The target is GlpE, a bacterial thiosulfate sulfurtransferase. The site on it combines a largely greasy stretch of helix with neighbouring loops that carry charged side chains, a tryptophan and histidines.

Target sequence: MRHLNPKEAYDFLQANPEAVFIDVRSEMEHMFVGHPRGSILIPWVDGPDWEINPHFVAHVRKAASVNRPIVLICRSGRRSADAGLVLENAGLSDIYNVAHGFEGDLDDTHHRNSHNGWRFDGLPWAQT

The starting binder is a 73-residue helical miniprotein: QSRIERLFEEKKSLIRRIAREVRSPNLKRKLRNLRFFLEREIREAEDDEDLIEKLKEIIKTAKRFLRYVRRSQ

Folding the sequences together gives this model.
């Protein structure tokens, strides 16, 4: 699995239109925090119990088909890295993780979107 | 403290209004998930200033969800 910062991931997605861009966050994060444009939502964890989606690999296979690059994004890169390892263990390859994610890392005052992340970098995004 | 109390009452009032307007099972599920998401945000607050900022954002989010419910029904 390879790790790209948000700008590198954006450039990769522009250069590789066959790649599948997957947001692995919860539905509520996708709707109300916002999400990267061009991503599809396949949650890694969601719901009140924050449980791993038991159908995650199957949903990714359906979305990505054979031999498409897969770009994964979450809040700050951790959930998407875990999701990527599960995909690799299931036999998928050509997987990219977006380092720092959509919202970026926590700063010294415990805020996000302050120094890194997809949204901080000014990359295309939307919310409900 | 009274500012925090007013923000909590505004949040509670909005959630009750949304609950009265939601009719479909899909929207009821989304409301349940929204409530858990918002509770998680509140628990992450470090101090009163952070809590005030989170509550303001929560109120904006609840208002957007109410508009979403009204568009969807």

Its second and third helices face the target, lying over the target's Met28 and Phe32. Every structure here is a prediction, and every effect on binding is judged by computation from those models, without measurement.

What happens if L34M and R71N are made together? The binder's Leu34 rests against the target's Met28 and Phe32, while Arg71 only grazes Thr128. The modelled interface deteriorates. Met34 keeps Phe32 but lets go of Met28, and Asn71 finds no lasting partner. Branched leucine may fill this space better than flexible methionine, though either mutation could be responsible.

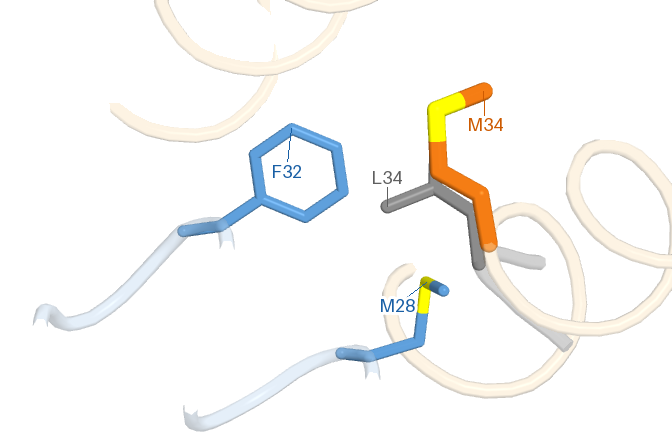
L34M beside the target's Met28 and Phe32, with the old side chain gray, the new one orange and target residues blue. Dashes in these pictures mark polar contacts in a single prediction; the description keeps to bonds found in a majority of the models.

How about N33K with T61V? In the starting binder, Asn33 lies on the target's Met28 and Thr61 on Phe32. The modelled interface improves greatly, and this design becomes the current lead. Lys33 forms salt bridges with Glu27 and Asp46 while lying along Met28 and Gly47, and Val61 offers Phe32 a methyl in place of a hydroxyl. The binder's Phe36 also gains Gly47 and Trp50. A long cation between acids and a nonpolar group against a ring both make sense, but their shares cannot be separated.

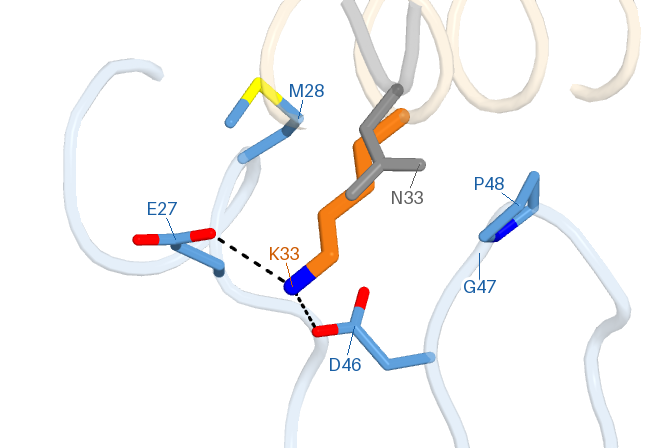
N33K with the target's Glu27, Met28, Asp46, Gly47 and Pro48.

Suppose the current lead takes E44D and R64A. What follows? Its Glu44 pairs with the target's Arg75, and Arg64 hydrogen-bonds to the backbone of Phe32 while touching that residue and Gln127. The result is a sharp deterioration of the modelled interface. Asp44 keeps the charge but has no stable contact, probably for want of reach. Ala64 still meets Phe32, but its side chain cannot donate a hydrogen bond.

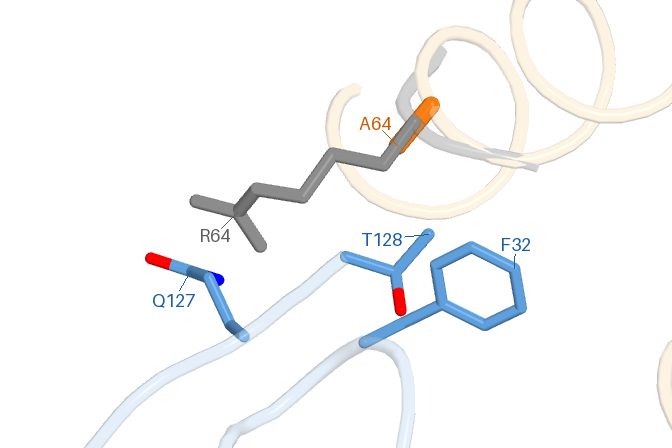
R64A near the target's Phe32, Gln127 and Thr128.

What do F36E and E46D do? The binder's Phe36 covers the target's Gly47, Pro48 and Trp50, and Glu46, in the loop between the contacting helices, leans on His110. Here the modelled interface deteriorates. Asp46 of the binder gains a hydrogen bond to His110, but Glu36 retains only Pro48. Putting a charge on that nonpolar patch plausibly costs more than the new bond returns.

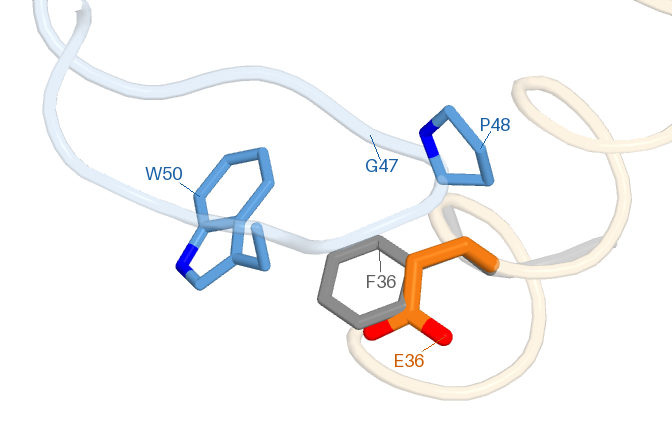
F36E with the target's Gly47, Pro48 and Trp50.

And E53Y combined with F65L? Glu53 of the binder touches the target's His111, and Phe65 sits against Met28 and Phe32. The modelled interface deteriorates severely. No reliable bound arrangement emerges, so there are no new contacts to read. Leucine may underfill the greasy patch, or tyrosine may crowd the histidine loop, but both ideas are conjecture.

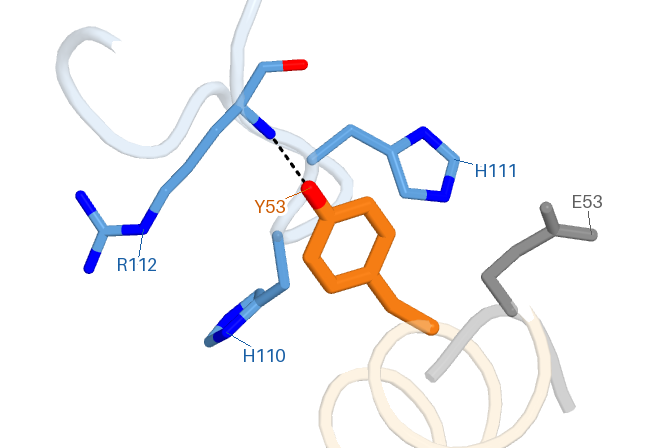
E53Y near the target's His110, His111 and Arg112.

How does the binder respond to D50Q and Y68E? Its Asp50 meets the target's His110, and Tyr68 spreads over Met31, Phe32 and Thr128. The modelled interface deteriorates markedly. Gln50 shifts to His111, Glu68 holds on to nothing, and the binder's Phe65 loses Met28. Replacing a broad ring with an acid likely uncovers nonpolar surface, although the change at position 50 may contribute.

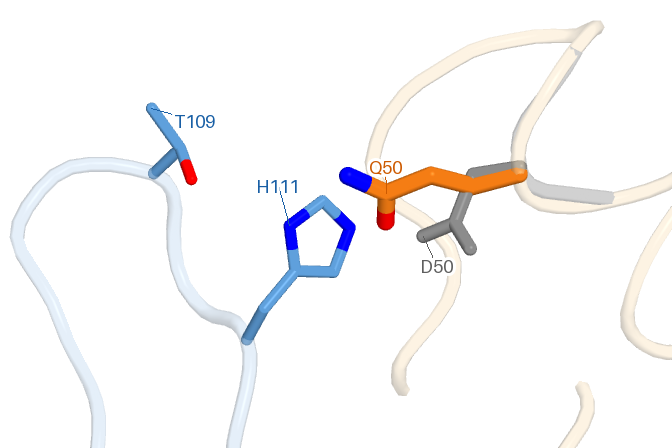
D50Q near the target's Thr109 and His111, with the old binder laid onto the new pose.

What comes of K33N together with F36Y? The binder's Lys33 bridges the target's Glu27 and Asp46, next to where Phe36 covers Gly47, Pro48 and Trp50. With this pair, the modelled interface deteriorates. Asn33, the starting residue, merely brushes Glu27 and Met28, and Tyr36 keeps only Pro48. The binder's Glu57 also ends up near the target's Glu103, a like charge. The lost salt bridges are a likely cause. Since Phe36 also touched only Pro48 when Asn33 was first present, tyrosine need not be at fault.

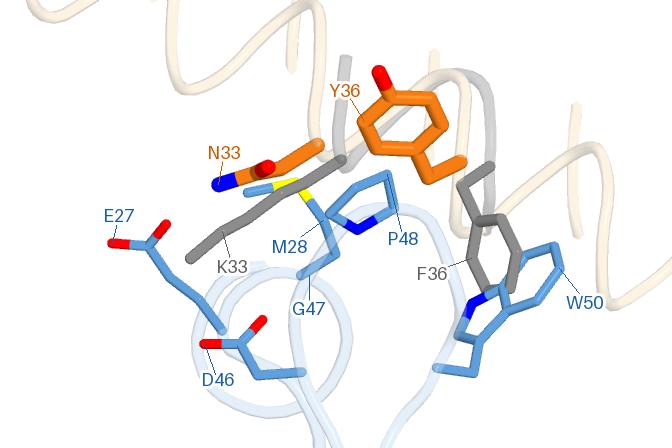
K33N and F36Y with the target's Glu27, Met28, Asp46, Gly47, Pro48 and Trp50.

Now take K33V and D50Y: which way does it go? These replace the binder lysine that pairs with the target's Glu27 and Asp46, and the aspartate resting on His110. A steep deterioration of the modelled interface follows, with no dependable placement of the binder. Valine has neither the charge nor the length to serve those acids, and tyrosine may be too bulky at position 50, but no contacts are available to check either explanation.

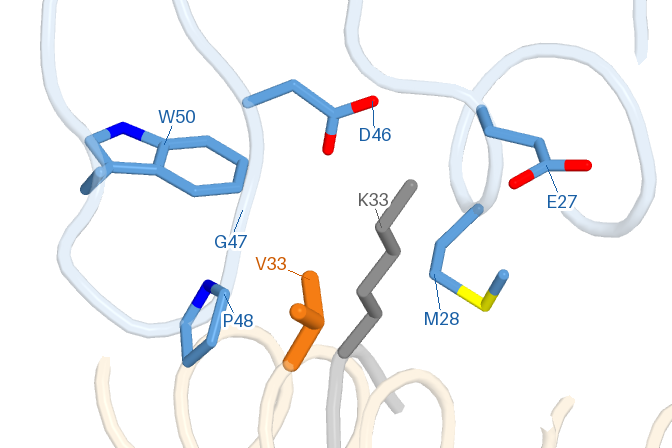
K33V among the target's Glu27, Met28, Asp46, Gly47, Pro48 and Trp50.

What about F36H with E53D? The binder's Phe36 lies across the target's Gly47, Pro48 and Trp50, and Glu53 against His111. The modelled interface deteriorates. Each new residue makes a hydrogen bond, His36 to the backbone of Pro48 and Asp53 to His111, yet position 36 loses Gly47 and Trp50. Polar groups must shed water to form such bonds, so they may be poor compensation for lost nonpolar contact.

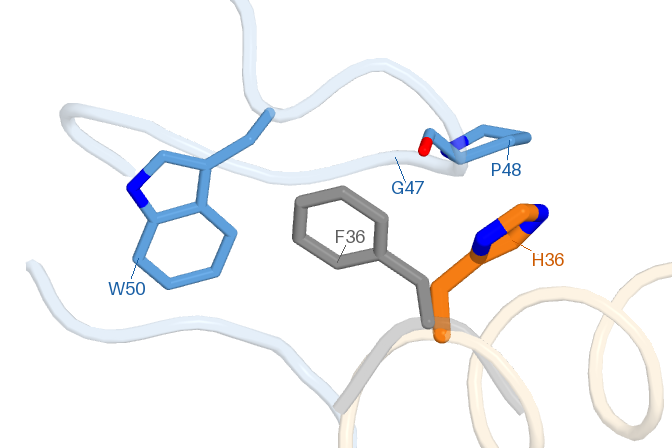
F36H beside the target's Gly47, Pro48 and Trp50.

Where do E46Q and V61L take the design? Glu46 of the binder contacts the target's His110, and Val61 contacts Phe32. The modelled interface is essentially unchanged, and the current lead stays. Gln46 still lies on His110, while Leu61 reaches Val33 as well as Phe32. Unless opposing effects cancel, position 46 does not need its negative charge and position 61 has room for a larger aliphatic group.

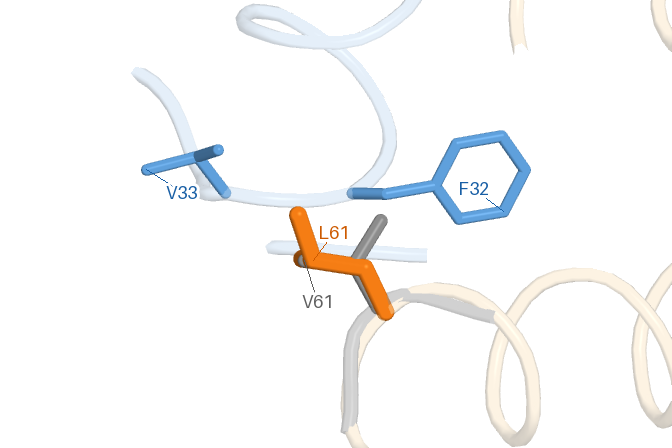
V61L with the target's Phe32 and Val33.

What if the mutations are F36M and E44L? They exchange the binder's ring on the target's Gly47, Pro48 and Trp50, and its acid paired with Arg75. The modelled interface deteriorates by a wide margin. Met36 touches only Pro48, and Leu44 has no persistent partner. Greasiness alone seems insufficient: methionine lacks a flat face, and leucine cannot pair with arginine.

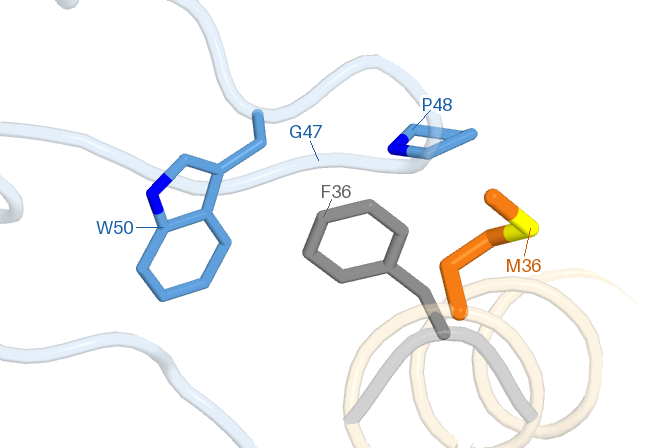
F36M near the target's Gly47, Pro48 and Trp50.

How do D50S and K60G fare? The binder's Asp50 sits on the target's His110, whereas Lys60 makes no regular contact. The modelled interface improves, so both mutations pass into the current lead. Ser50 only skims His110, and Gly60 remains out of contact. A small neutral residue may be easier to accommodate by this loop, but the contacts do not explain the gain, and glycine usually destabilizes a helix.

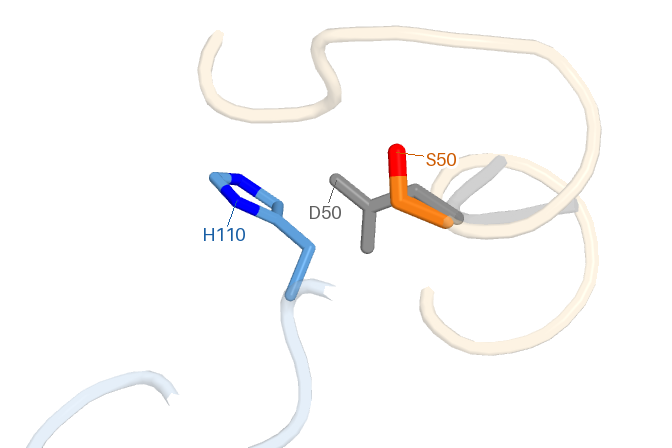
D50S next to the target's His110.

Starting from there, what is the effect of K30L and E41W? The binder's Lys30 forms a salt bridge with the target's Glu27, and Glu41 forms one with Arg75. The modelled interface deteriorates heavily. Leu30 settles on Met28 and Met31, Trp41 scarcely reaches Val33 and Arg75, and the binder's Phe65 slips off Met28. Although its Arg29 now pairs with Glu27, added nonpolar bulk apparently fails to replace the original charge pairing.

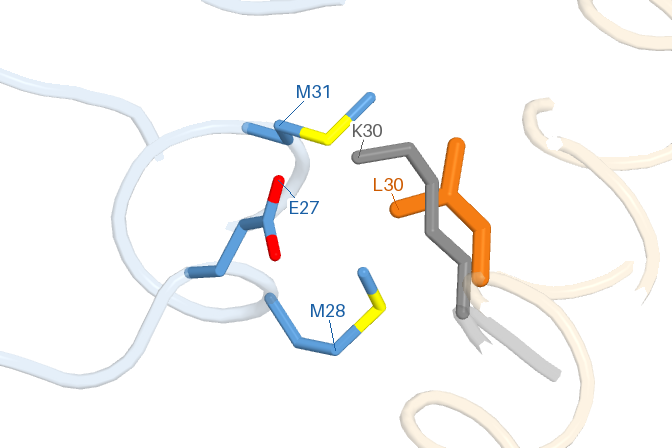
K30L with the target's Glu27, Met28 and Met31.

What should we expect from E46K and E53H? These binder glutamates rest on the target's His110 and His111, respectively. The modelled interface improves, and the design takes over as the current lead. Lys46 and His53 keep the same partners, so the contacts offer no clear reason. Perhaps this loop prefers less negative charge opposite it, though neither mutation is tested alone.

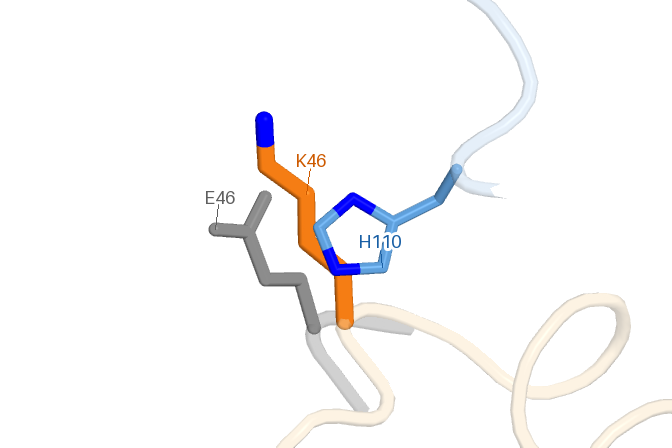
E46K beside the target's His110.

How does E44D play out alongside R64N? By now the binder's Glu44 forms salt bridges with the target's Arg75 and Arg112 and a backbone hydrogen bond with His110. Arg64 bonds to the backbone of Phe32 and also touches Gln127. There is a large deterioration in the modelled interface. Asn64 preserves the hydrogen bond but loses Gln127, while Asp44 is left just grazing His110. Aspartate has again missed Arg75, which suggests that glutamate's extra methylene matters.

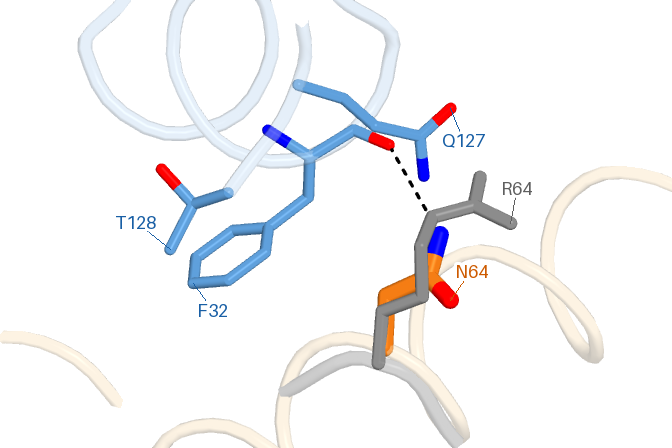
R64N with the target's Phe32, Gln127 and Thr128.

And what do E44N and A45H bring? The binder's Glu44 engages the target's Arg75, Arg112 and His110, and its neighbour Ala45 lightly touches His110. The modelled interface deteriorates drastically, leaving no trustworthy bound structure. Asparagine gives up both length and charge, in keeping with the other losses involving position 44, though histidine might also crowd the loop.

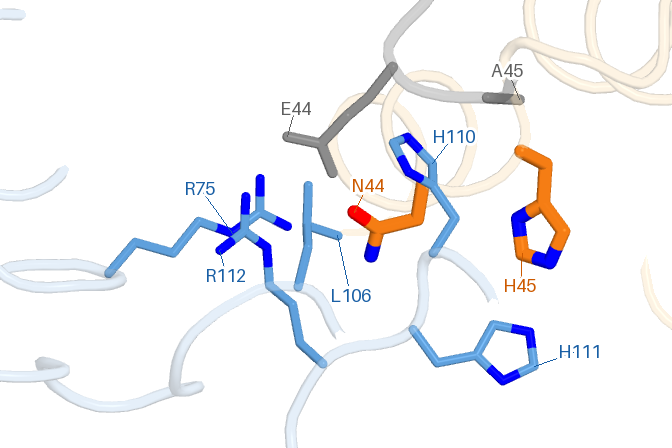
E44N and A45H near the target's Arg75, Leu106, His110, His111 and Arg112, with the variant laid onto the earlier design's pose.

The best design overall carries N33K, E46K, D50S, E53H, K60G and T61V. Its interface is confidently modelled and greatly improved over the start.

Its sequence is: QSRIERLFEEKKSLIRRIAREVRSPNLKRKLRKLRFFLEREIREAKDDESLIHKLKEIIGVAKRFLRYVRRSQ

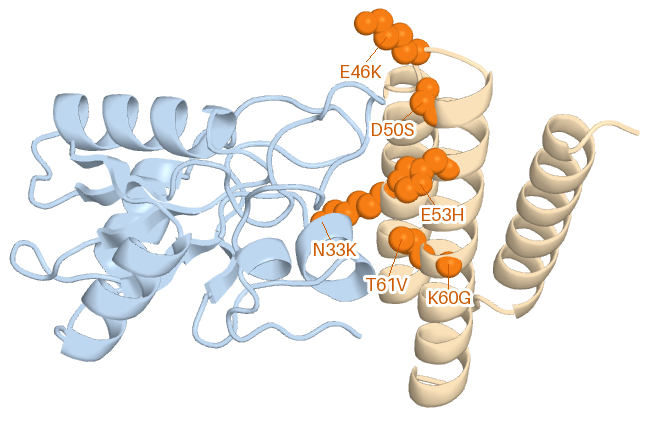
The final complex, with the target pale blue, the binder pale orange and side chains that differ from the start as orange spheres.

What, then, does this target want? The predictions favor a nonpolar centre, with the binder's Leu34, Phe37, Phe65, Tyr68 and a valine or leucine at position 61 covering the target's helix around Met28 and Phe32. Phe36 adds a flat ring over Gly47, Pro48 and Trp50, and Arg64 reaches the Phe32 backbone and Gln127. Around these, they favor long, complementary charges: Lys30 and Lys33 facing the target's Glu27, with Lys33 also reaching Asp46, and Glu41 and Glu44 facing Arg75, with Glu44 also reaching Arg112. Opposite His110 and His111, the preferred design has Lys46, Ser50 and His53 in place of acids.

Because the mutations came in pairs, these preferences are inferences. Still, the predictions argue against shortening or neutralizing Glu44, trading salt bridges for greasy side chains, and giving up the binder's aromatic contacts, even for a new hydrogen bond.